# Side-chain replacements in a minibinder against an Mth938-like domain-containing protein

The site on this target, an Mth938-like domain-containing protein, mixes aromatic rings with charged and polar groups across strands and loops. A binder must cover the nonpolar surface while compensating the polar groups for the water they lose. The candidate here is a helical minibinder of 70 residues.

Target sequence: MIDSYSFGKIVIDGKEYTNDVIIFPDRVKSGWWRKEGHSLYPEDIEDITKESPEVLVVGTGAYGRLSIPSKTREYIKSDGIEIIAEKTEEACKTYNDLKDEKKTIAALHLTC

Starting binder sequence: SNHYLSKEIRDFMEKIRKNVARLPFSKLFKQRVRNLFKEVRILAKQGKMSDEQILDFMDRRIQQLIKEDQ

Co-folded model of the target and the binder:
């Protein structure tokens, strides 16, 4: 359960994070690092695709600066995963709405 | 005026400035953001980084500064 989000800060199950995060069904990974700061590539999400979620929610930052190239979208879809990419405030709402309905993972960029 | 800064970079800096002003960040953090913006202007004037590289640099530094302010 995402409790709150603001620029650079997220609270998940009562714990505060200030680095980018991946929310798995059973754990939160902090310090999510990407090869390119504003582009998401298949190598950045291997830990996610291994889990075979039904839905991946991507928070693209407070200002939507994280881009998802078509190559990466095709990679995700080829594994049978539905991708939803939104600015992080909206992505948090989408994650909370879906997490009890479908196997859902969120990958969230917290700043720009 | 900062004619060597693209509109995208200027808009990004302004968005950061607004968020920094609205949230309970320390005085030291706010000063560090101002210093970062001075560094960005130098980098932009040198012309050795693309707009995307400058935007990424700012975002990474902001993320680091937030972590340090805790």
């Amino acid at each position: 359960m995402i409790d709150s989000y603001s620029f650079g800060k997220i609270v998940i199950d009562g714990k505060e994070y200030t680095n980018d995060v991946i929310i798995f069904p059973d754990r939160v990974k902090s310090g999510w690092w990407r090869k390119e700061g504003h582009s998401l590539y298949p190598e950045d999400i291997e830990d996610i695709t291994k889990e075979s979620p039904e839905v991946l929610v991507v928070g693209t930052g407070a200002y939507g600066r994280l881009s998802i190239p078509s190559k990466t979208r095709e990679y995700i879809k080829s594994d049978g995963i539905e991708i939803i990419a939104e600015k992080t405030e909206e992505a948090c709402k989408t994650y909370n709405d879906l997490k009890d309905e479908k196997k859902t993972i969120a990958a969230l960029h917290l700043t720009c | 005026s900062n004619h060597y800064l693209s509109k995208e970079i200027r808009d990004f800096m302004e968005k950061i400035r607004k968020n920094v002003a609205r949230l309970p960040f320390s005085k030291l953090f706010k000063q560090r953001v101002r210093n970062l913006f001075k560094e960005v202007r130098i980098l932009a004037k040198q012309g050795k980084m693309s707009d995307e590289q400058i935007l990424d640099f700012m975002d990474r530094r902001i993320q680091q500064l937030i972590k340090e302010d805790q």

However plausible, the structures and binding effects described are computed predictions rather than measurements. Each round alters the parent sequence, meaning the best design so far, and is compared with it. Replacements are always in the binder.

## Round 1: K to A at position 15 and N to D at position 19

Binder K15 and N19 lie in helix 1. The starting design has no reliably modelled placement on the target, so neither has assignable contacts. Probably, by prediction, the pair of replacements leaves the binder holding the target far more tightly.

The new A15 rests against target Y63 and forms a backbone hydrogen bond to it, while binder D19 hydrogen-bonds to the same tyrosine and lies against target F7. A smaller side chain beside a hydrogen-bond acceptor may let the helix approach these rings, although the two contributions cannot be separated. Both are carried forward.

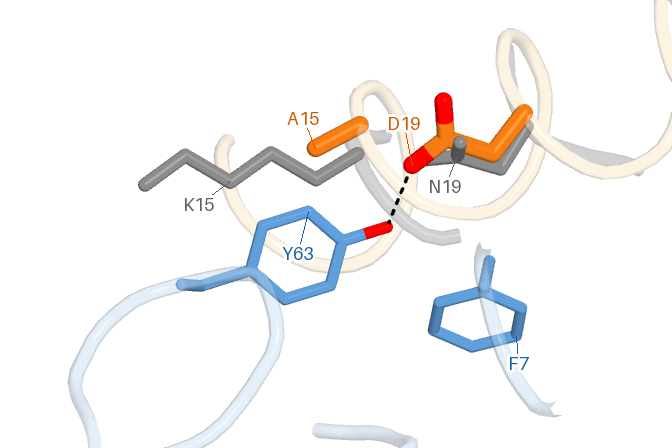
K to A at position 15 and N to D at position 19, with old side chains gray, new ones orange, and target F7 and Y63 blue. Throughout, dashed lines are the polar contacts of just the one model drawn; only those that persist from model to model count as bonds in the text.

## Round 2: F to L at position 29

Binder F29, in helix 2, makes no persistent contact with the target. Assessed against the parent sequence, the leucine variant is predicted to bind better.

L29 also lacks a lasting contact, but binder Q63 gains a hydrogen bond to target D20, and binder I66 meets target F7. The benefit may be indirect, arising from internal packing that adjusts helix 3. L29 joins the parent sequence.

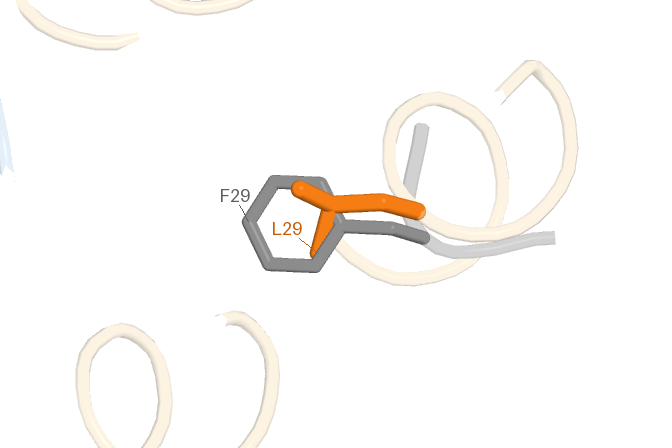
F to L at position 29, with no target residue near enough to draw.

## Round 3: I to E at position 62

Binder I62, in helix 3, lies against target F7. In this binder, glutamate here is predicted to reduce binding greatly.

No dependable bound arrangement emerges. A likely reason is the cost of burying a carboxylate beside a phenyl ring that cannot compensate its charge. I62 stays.

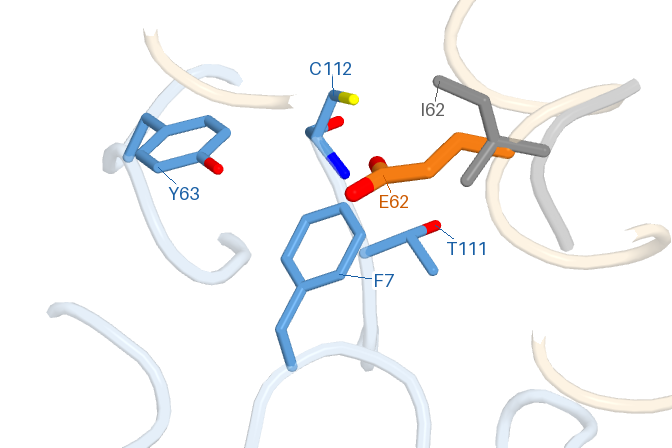
I to E at position 62, overlaid on the parent pose with target F7, Y63, T111 and C112.

## Round 4: E to D at position 52 and Q to V at position 63

In helix 3, binder E52 only grazes target R65, while binder Q63 hydrogen-bonds to target D20 and contacts target T111. With both replacements introduced, predicted affinity falls sharply.

Binder D52 forms a salt bridge with target R65. V63 still meets target T111 but cannot make the glutamine's hydrogen bond, and binder D59 loses its bond to target H38. These losses may outweigh the new ion pair, though neither replacement is tested alone. Both are discarded.

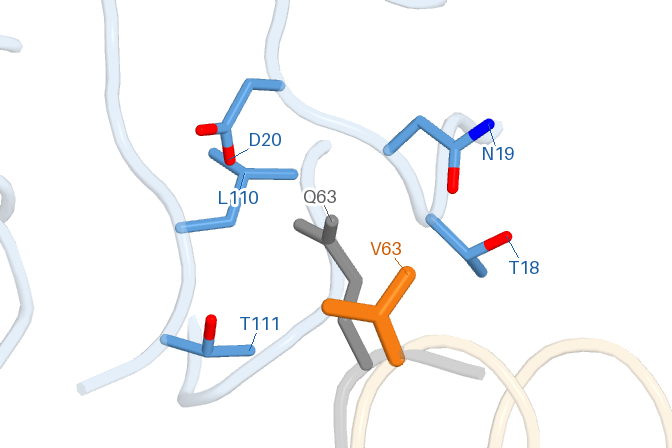
Q to V at position 63, with target T18, N19, D20, L110 and T111.

## Round 5: D to F at position 19

Binder D19 touches target F7 and hydrogen-bonds to target Y63. The change to phenylalanine seems to hurt modelled binding.

F19 lies against target F7 and G8, and the binder shifts. New contacts appear, including binder A15 with target F7, but A15 loses its backbone bond to target Y63, and binder I16 leaves target Y63 and C112. The added ring apparently cannot make up for weaker anchoring at the tyrosine. D19 is retained.

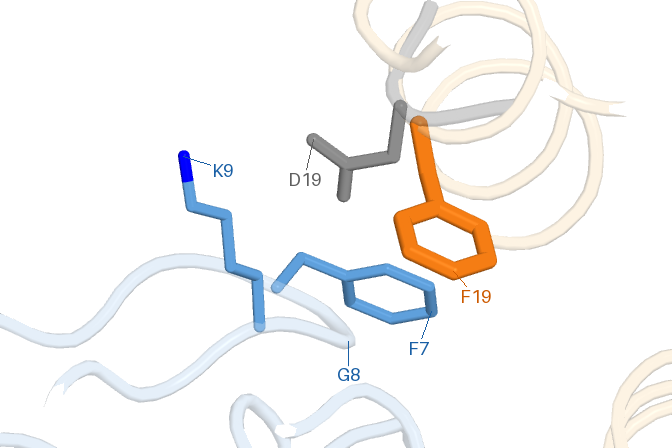
D to F at position 19, with the old binder overlaid on the new pose beside target F7, G8 and K9.

## Round 6: Q to K at position 70

Binder Q70, the C-terminal loop residue, makes only glancing contact with target E16. Lysine leaves predicted binding to the target essentially unchanged.

K70 finds no stable partner despite the nearby acid, perhaps because a mobile, solvated chain end holds an ion pair poorly. The parent sequence keeps Q70.

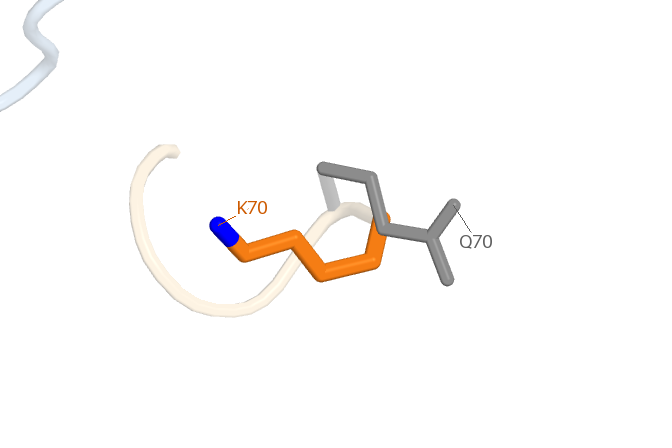
Q to K at position 70, with no target residue within drawing range.

## Round 7: L to I at position 23 and L to F at position 55

Binder L23, in a loop, covers target S6 and F7, while binder L55, in helix 3, leans on target R65. The two replacements probably leave the modelled binder holding the target less tightly.

Both new residues keep the same partners, and binder F12 gains contact with target C112. The contacts do not explain the decline, and neither replacement is kept.

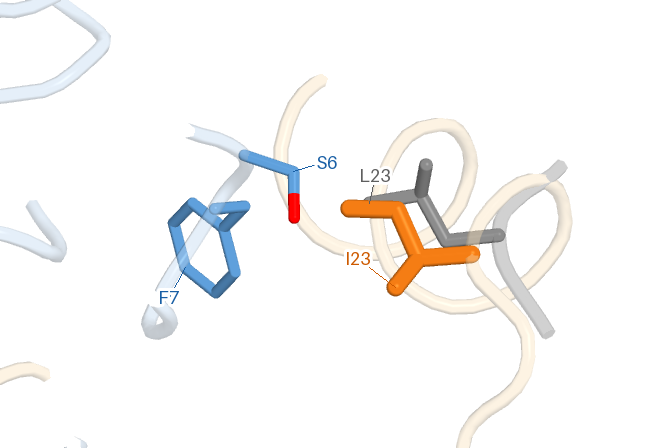
L to I at position 23, with target S6 and F7.

## Round 8: L to Y at position 55 and D to Y at position 59

Binder L55 contacts target R65. One turn along helix 3, binder D59 hydrogen-bonds to target H38, H109, T111 and the backbone of C112. Compared with the parent sequence, the double tyrosine variant is predicted to bind far worse.

Y55 stays against target R65. Y59 bonds to target H109 and the G37 backbone, but lacks the aspartate's other hydrogen bonds, and binder I66 leaves target T18. Disruption of the polar network is a plausible cause, although Y55 may contribute. The parent sequence stands.

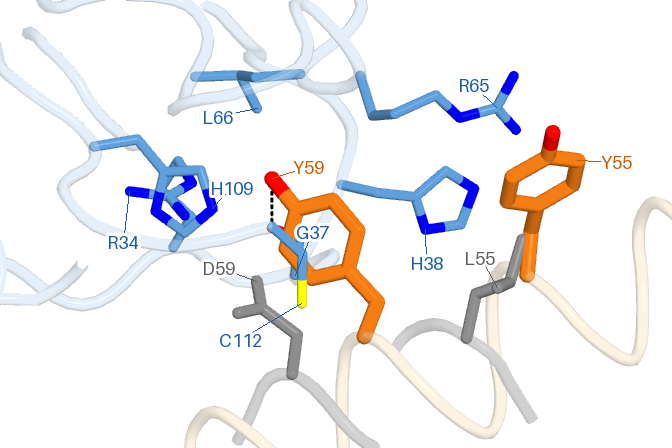
L to Y at position 55 and D to Y at position 59, with target residues including G37, H38, R65, H109 and C112.

## Round 9: D to V at position 19

Binder D19 spans target F7 and Y63, hydrogen-bonding to the latter. In this binder, valine greatly reduces computed binding.

The variant has no trustworthy docked position. Valine's side chain cannot accept a hydrogen bond, and its β-branching suits helices poorly, so either property could contribute. D19 remains.

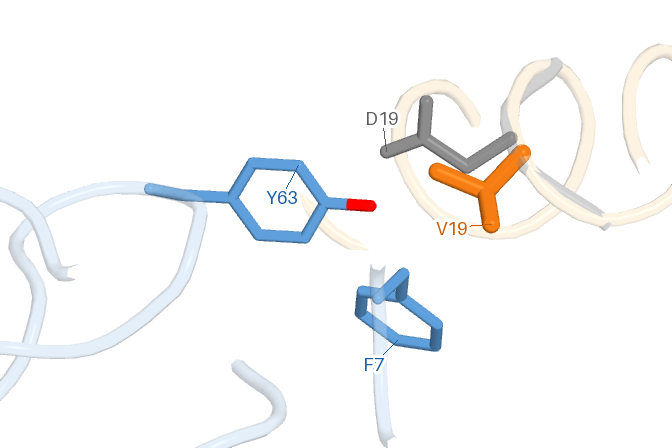
D to V at position 19, overlaid on the parent pose with target F7 and Y63.

## Round 10: F to M at position 12

Binder F12, in helix 1, sits against target Y63 and R65. With methionine introduced, the predicted affinity for the target rises substantially.

M12 contacts target R65 and C112, and binder Q70 gains a hydrogen bond to target E16. The flexible thioether chain may fit between the target's loops better than a rigid ring, letting the whole binder settle. M12 is carried forward.

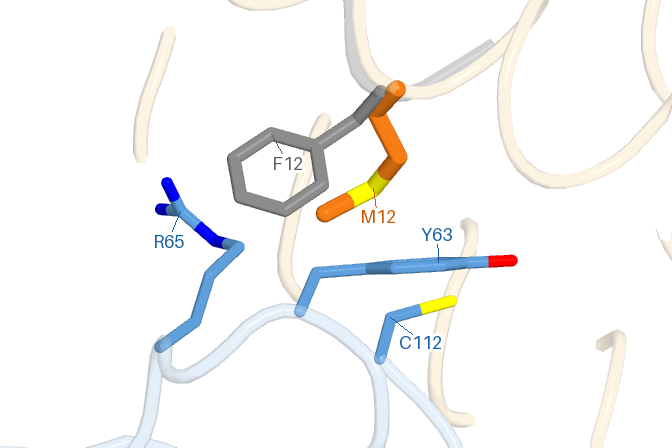
F to M at position 12, with target Y63, R65 and C112.

## Round 11: I to T at position 62

Binder I62 offers a nonpolar surface to target F7. The change to threonine seems to do little to predicted binding.

T62 preserves that contact, and binder Q63 gains a hydrogen bond to target T111. Taken with the glutamate result, this suggests that the position tolerates some polarity in a compact, uncharged residue. The parent sequence retains I62.

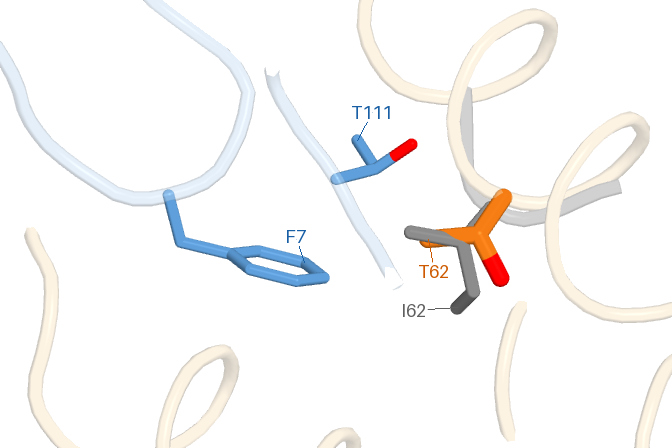
I to T at position 62, with target F7 and T111.

## Round 12: D to K at position 59

Binder D59 is hydrogen-bonded to target H38, H109, T111 and the C112 backbone. Lysine is predicted to weaken binding to the target severely.

The complex can no longer be modelled with confidence. A long, positive hydrogen-bond donor is presumably mismatched to a pocket that accommodates a short, negative acceptor. D59 stays.

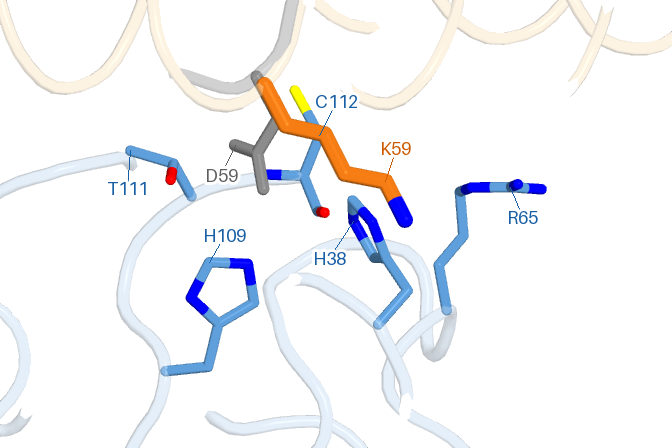
D to K at position 59, overlaid on the parent pose with target H38, R65, H109, T111 and C112.

## Round 13: I to M at position 16

Binder I16, in helix 1, touches target C112. Probably, methionine leaves the modelled binder attached about as tightly.

M16 reaches target F7 and Y63 as well as C112, and binder V20 and L55 add contacts. However, binder A15 loses its backbone bond to target Y63, and target R65 loses its packing with binder M12 and its salt bridge with binder E52. Gains and losses appear to cancel, and I16 is kept.

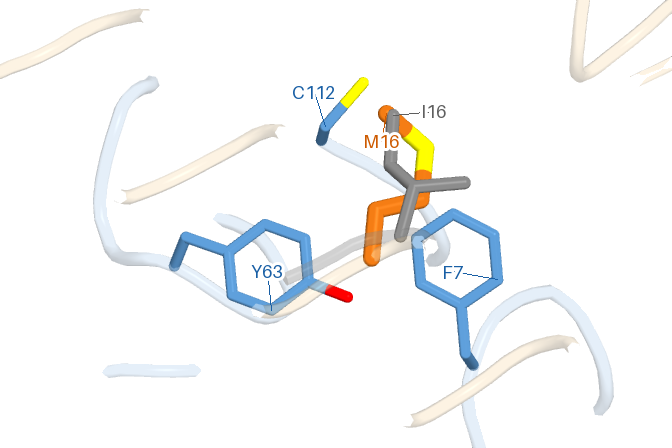
I to M at position 16, with target F7, Y63 and C112.

## Round 14: E to L at position 52

In the current parent sequence, binder E52 forms a salt bridge with target R65. Set against that parent, the leucine variant is judged roughly equivalent in predicted binding.

L52 merely brushes target H38. Binder I16 and L55 gain packing, while binder A15 and Q63 lose their hydrogen bonds to target Y63 and D20, respectively. The salt bridge seems dispensable, possibly because the new packing compensates. The replacement is not adopted.

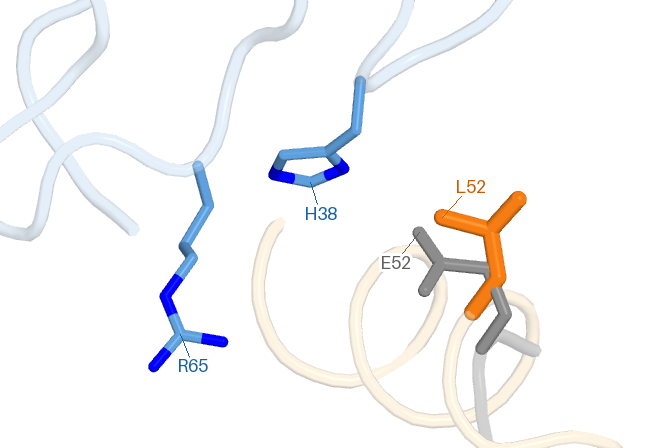
E to L at position 52, with target H38 and R65.

## Round 15: D to Y at position 19

Binder D19 still adjoins target F7 and bonds to target Y63. In this binder, tyrosine reduces expected binding.

Y19 contacts target F7, G8 and T111 and hydrogen-bonds to the target's T18 backbone. The binder moves, its A15 losing the backbone bond to target Y63 and its L23 leaving target S6 and F7. As with phenylalanine, a bulky ring seems to fit only by displacing the binder. D19 is retained.

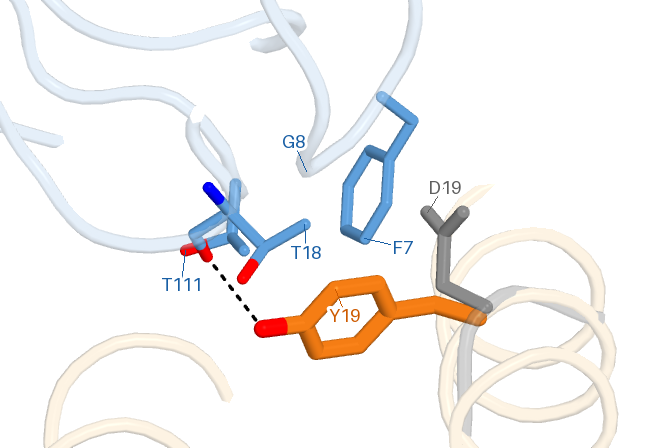
D to Y at position 19, with the old binder overlaid on the new pose beside target F7, G8, T18 and T111.

## Round 16: D to Q at position 56 and Q to Y at position 63

In helix 3, binder D56 hydrogen-bonds to target H38, while binder Q63 bonds to target D20 and rests on target T111. With both replacements introduced, computed affinity falls steeply.

No convincing binding geometry is found. Loss of charge near the histidine, crowding by the tyrosine, or both could be responsible. Neither replacement is carried forward.

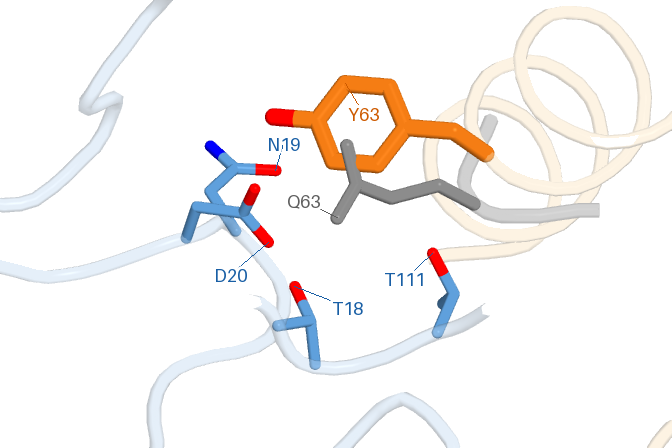
Q to Y at position 63, with target T18, N19, D20 and T111.

## Round 17: E to Q at position 8

Binder E8, in helix 1, forms a salt bridge with target R65. The change to glutamine seems to make little difference to predicted binding.

Q8 hydrogen-bonds to the same arginine, suggesting that a neutral polar partner suffices here. The parent sequence keeps E8.

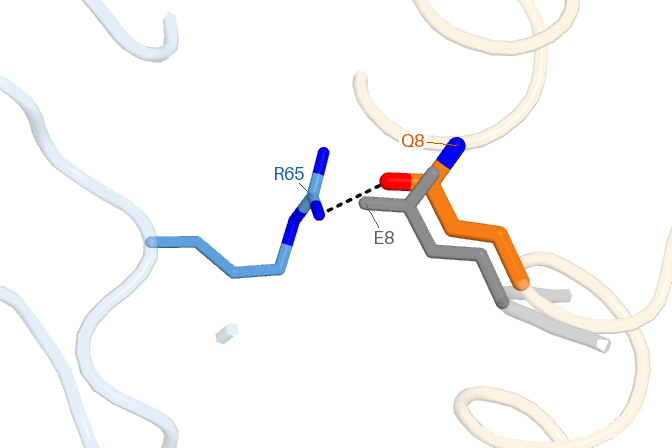
E to Q at position 8, with target R65.

## Round 18: D to E at position 59

Binder D59 sits among its hydrogen-bond partners, target H38, H109, T111 and the C112 backbone. Glutamate greatly weakens predicted binding to the target.

E59 still touches target C112 but trades those hydrogen bonds for a salt bridge with target R65. Binder Q63 and Q70 also lose their bonds to target D20 and E16. Since the charge is preserved, the extra methylene probably makes the side chain too long for the pocket. D59 remains.

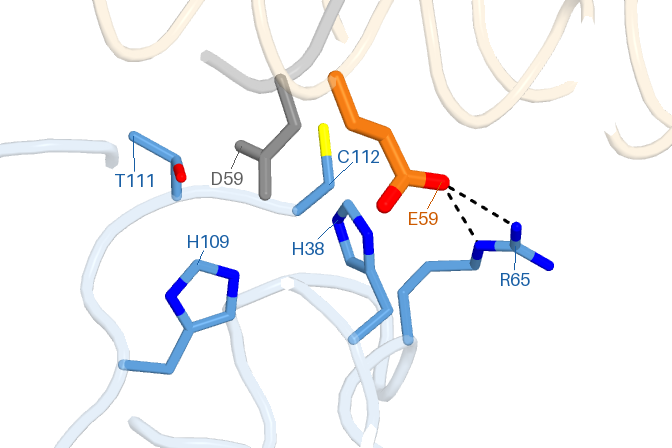
D to E at position 59, with target H38, R65, H109, T111 and C112.

## The resulting design and what the target favors

The best design overall combines F to M at position 12, K to A at position 15, N to D at position 19 and F to L at position 29. It is predicted to bind far better than the start, with a confidently modelled interface.

Final binder sequence: SNHYLSKEIRDMMEAIRKDVARLPFSKLLKQRVRNLFKEVRILAKQGKMSDEQILDFMDRRIQQLIKEDQ

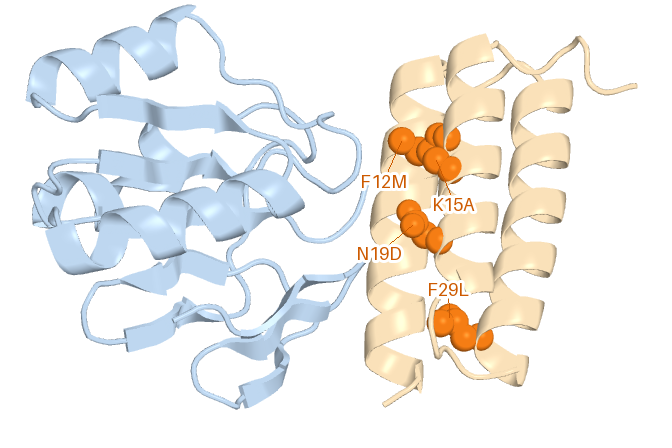
The whole final complex, with the target pale blue, the binder pale orange and side chains that differ from the start as orange spheres.

The predictions favor two precisely placed aspartates on the binder. D59 engages target H38, H109, T111 and C112, where length appears to matter alongside charge. D19 lies beside target F7 and bonds to target Y63. Around them, the favored binder has flexible M12 against target R65 and C112, small A15 against target Y63, and uncharged L23, I62 and I66 around target F7. Binder D56 and Q63 supply hydrogen bonds to target H38 and D20, although positions 15, 23, 56 and 63 are varied only in pairs and position 66 not at all. Away from the interface, leucine is preferred to phenylalanine at position 29.

There is predicted latitude for glutamine at binder position 8, methionine at 16, leucine at 52, threonine at 62 and lysine at 70, each taken singly. The predictions argue against longer or positive side chains at 59, aromatic residues or valine at 19, and glutamate at 62. They favor keeping the hydrogen bonds of the two aspartates over trading them for extra packing or a new salt bridge.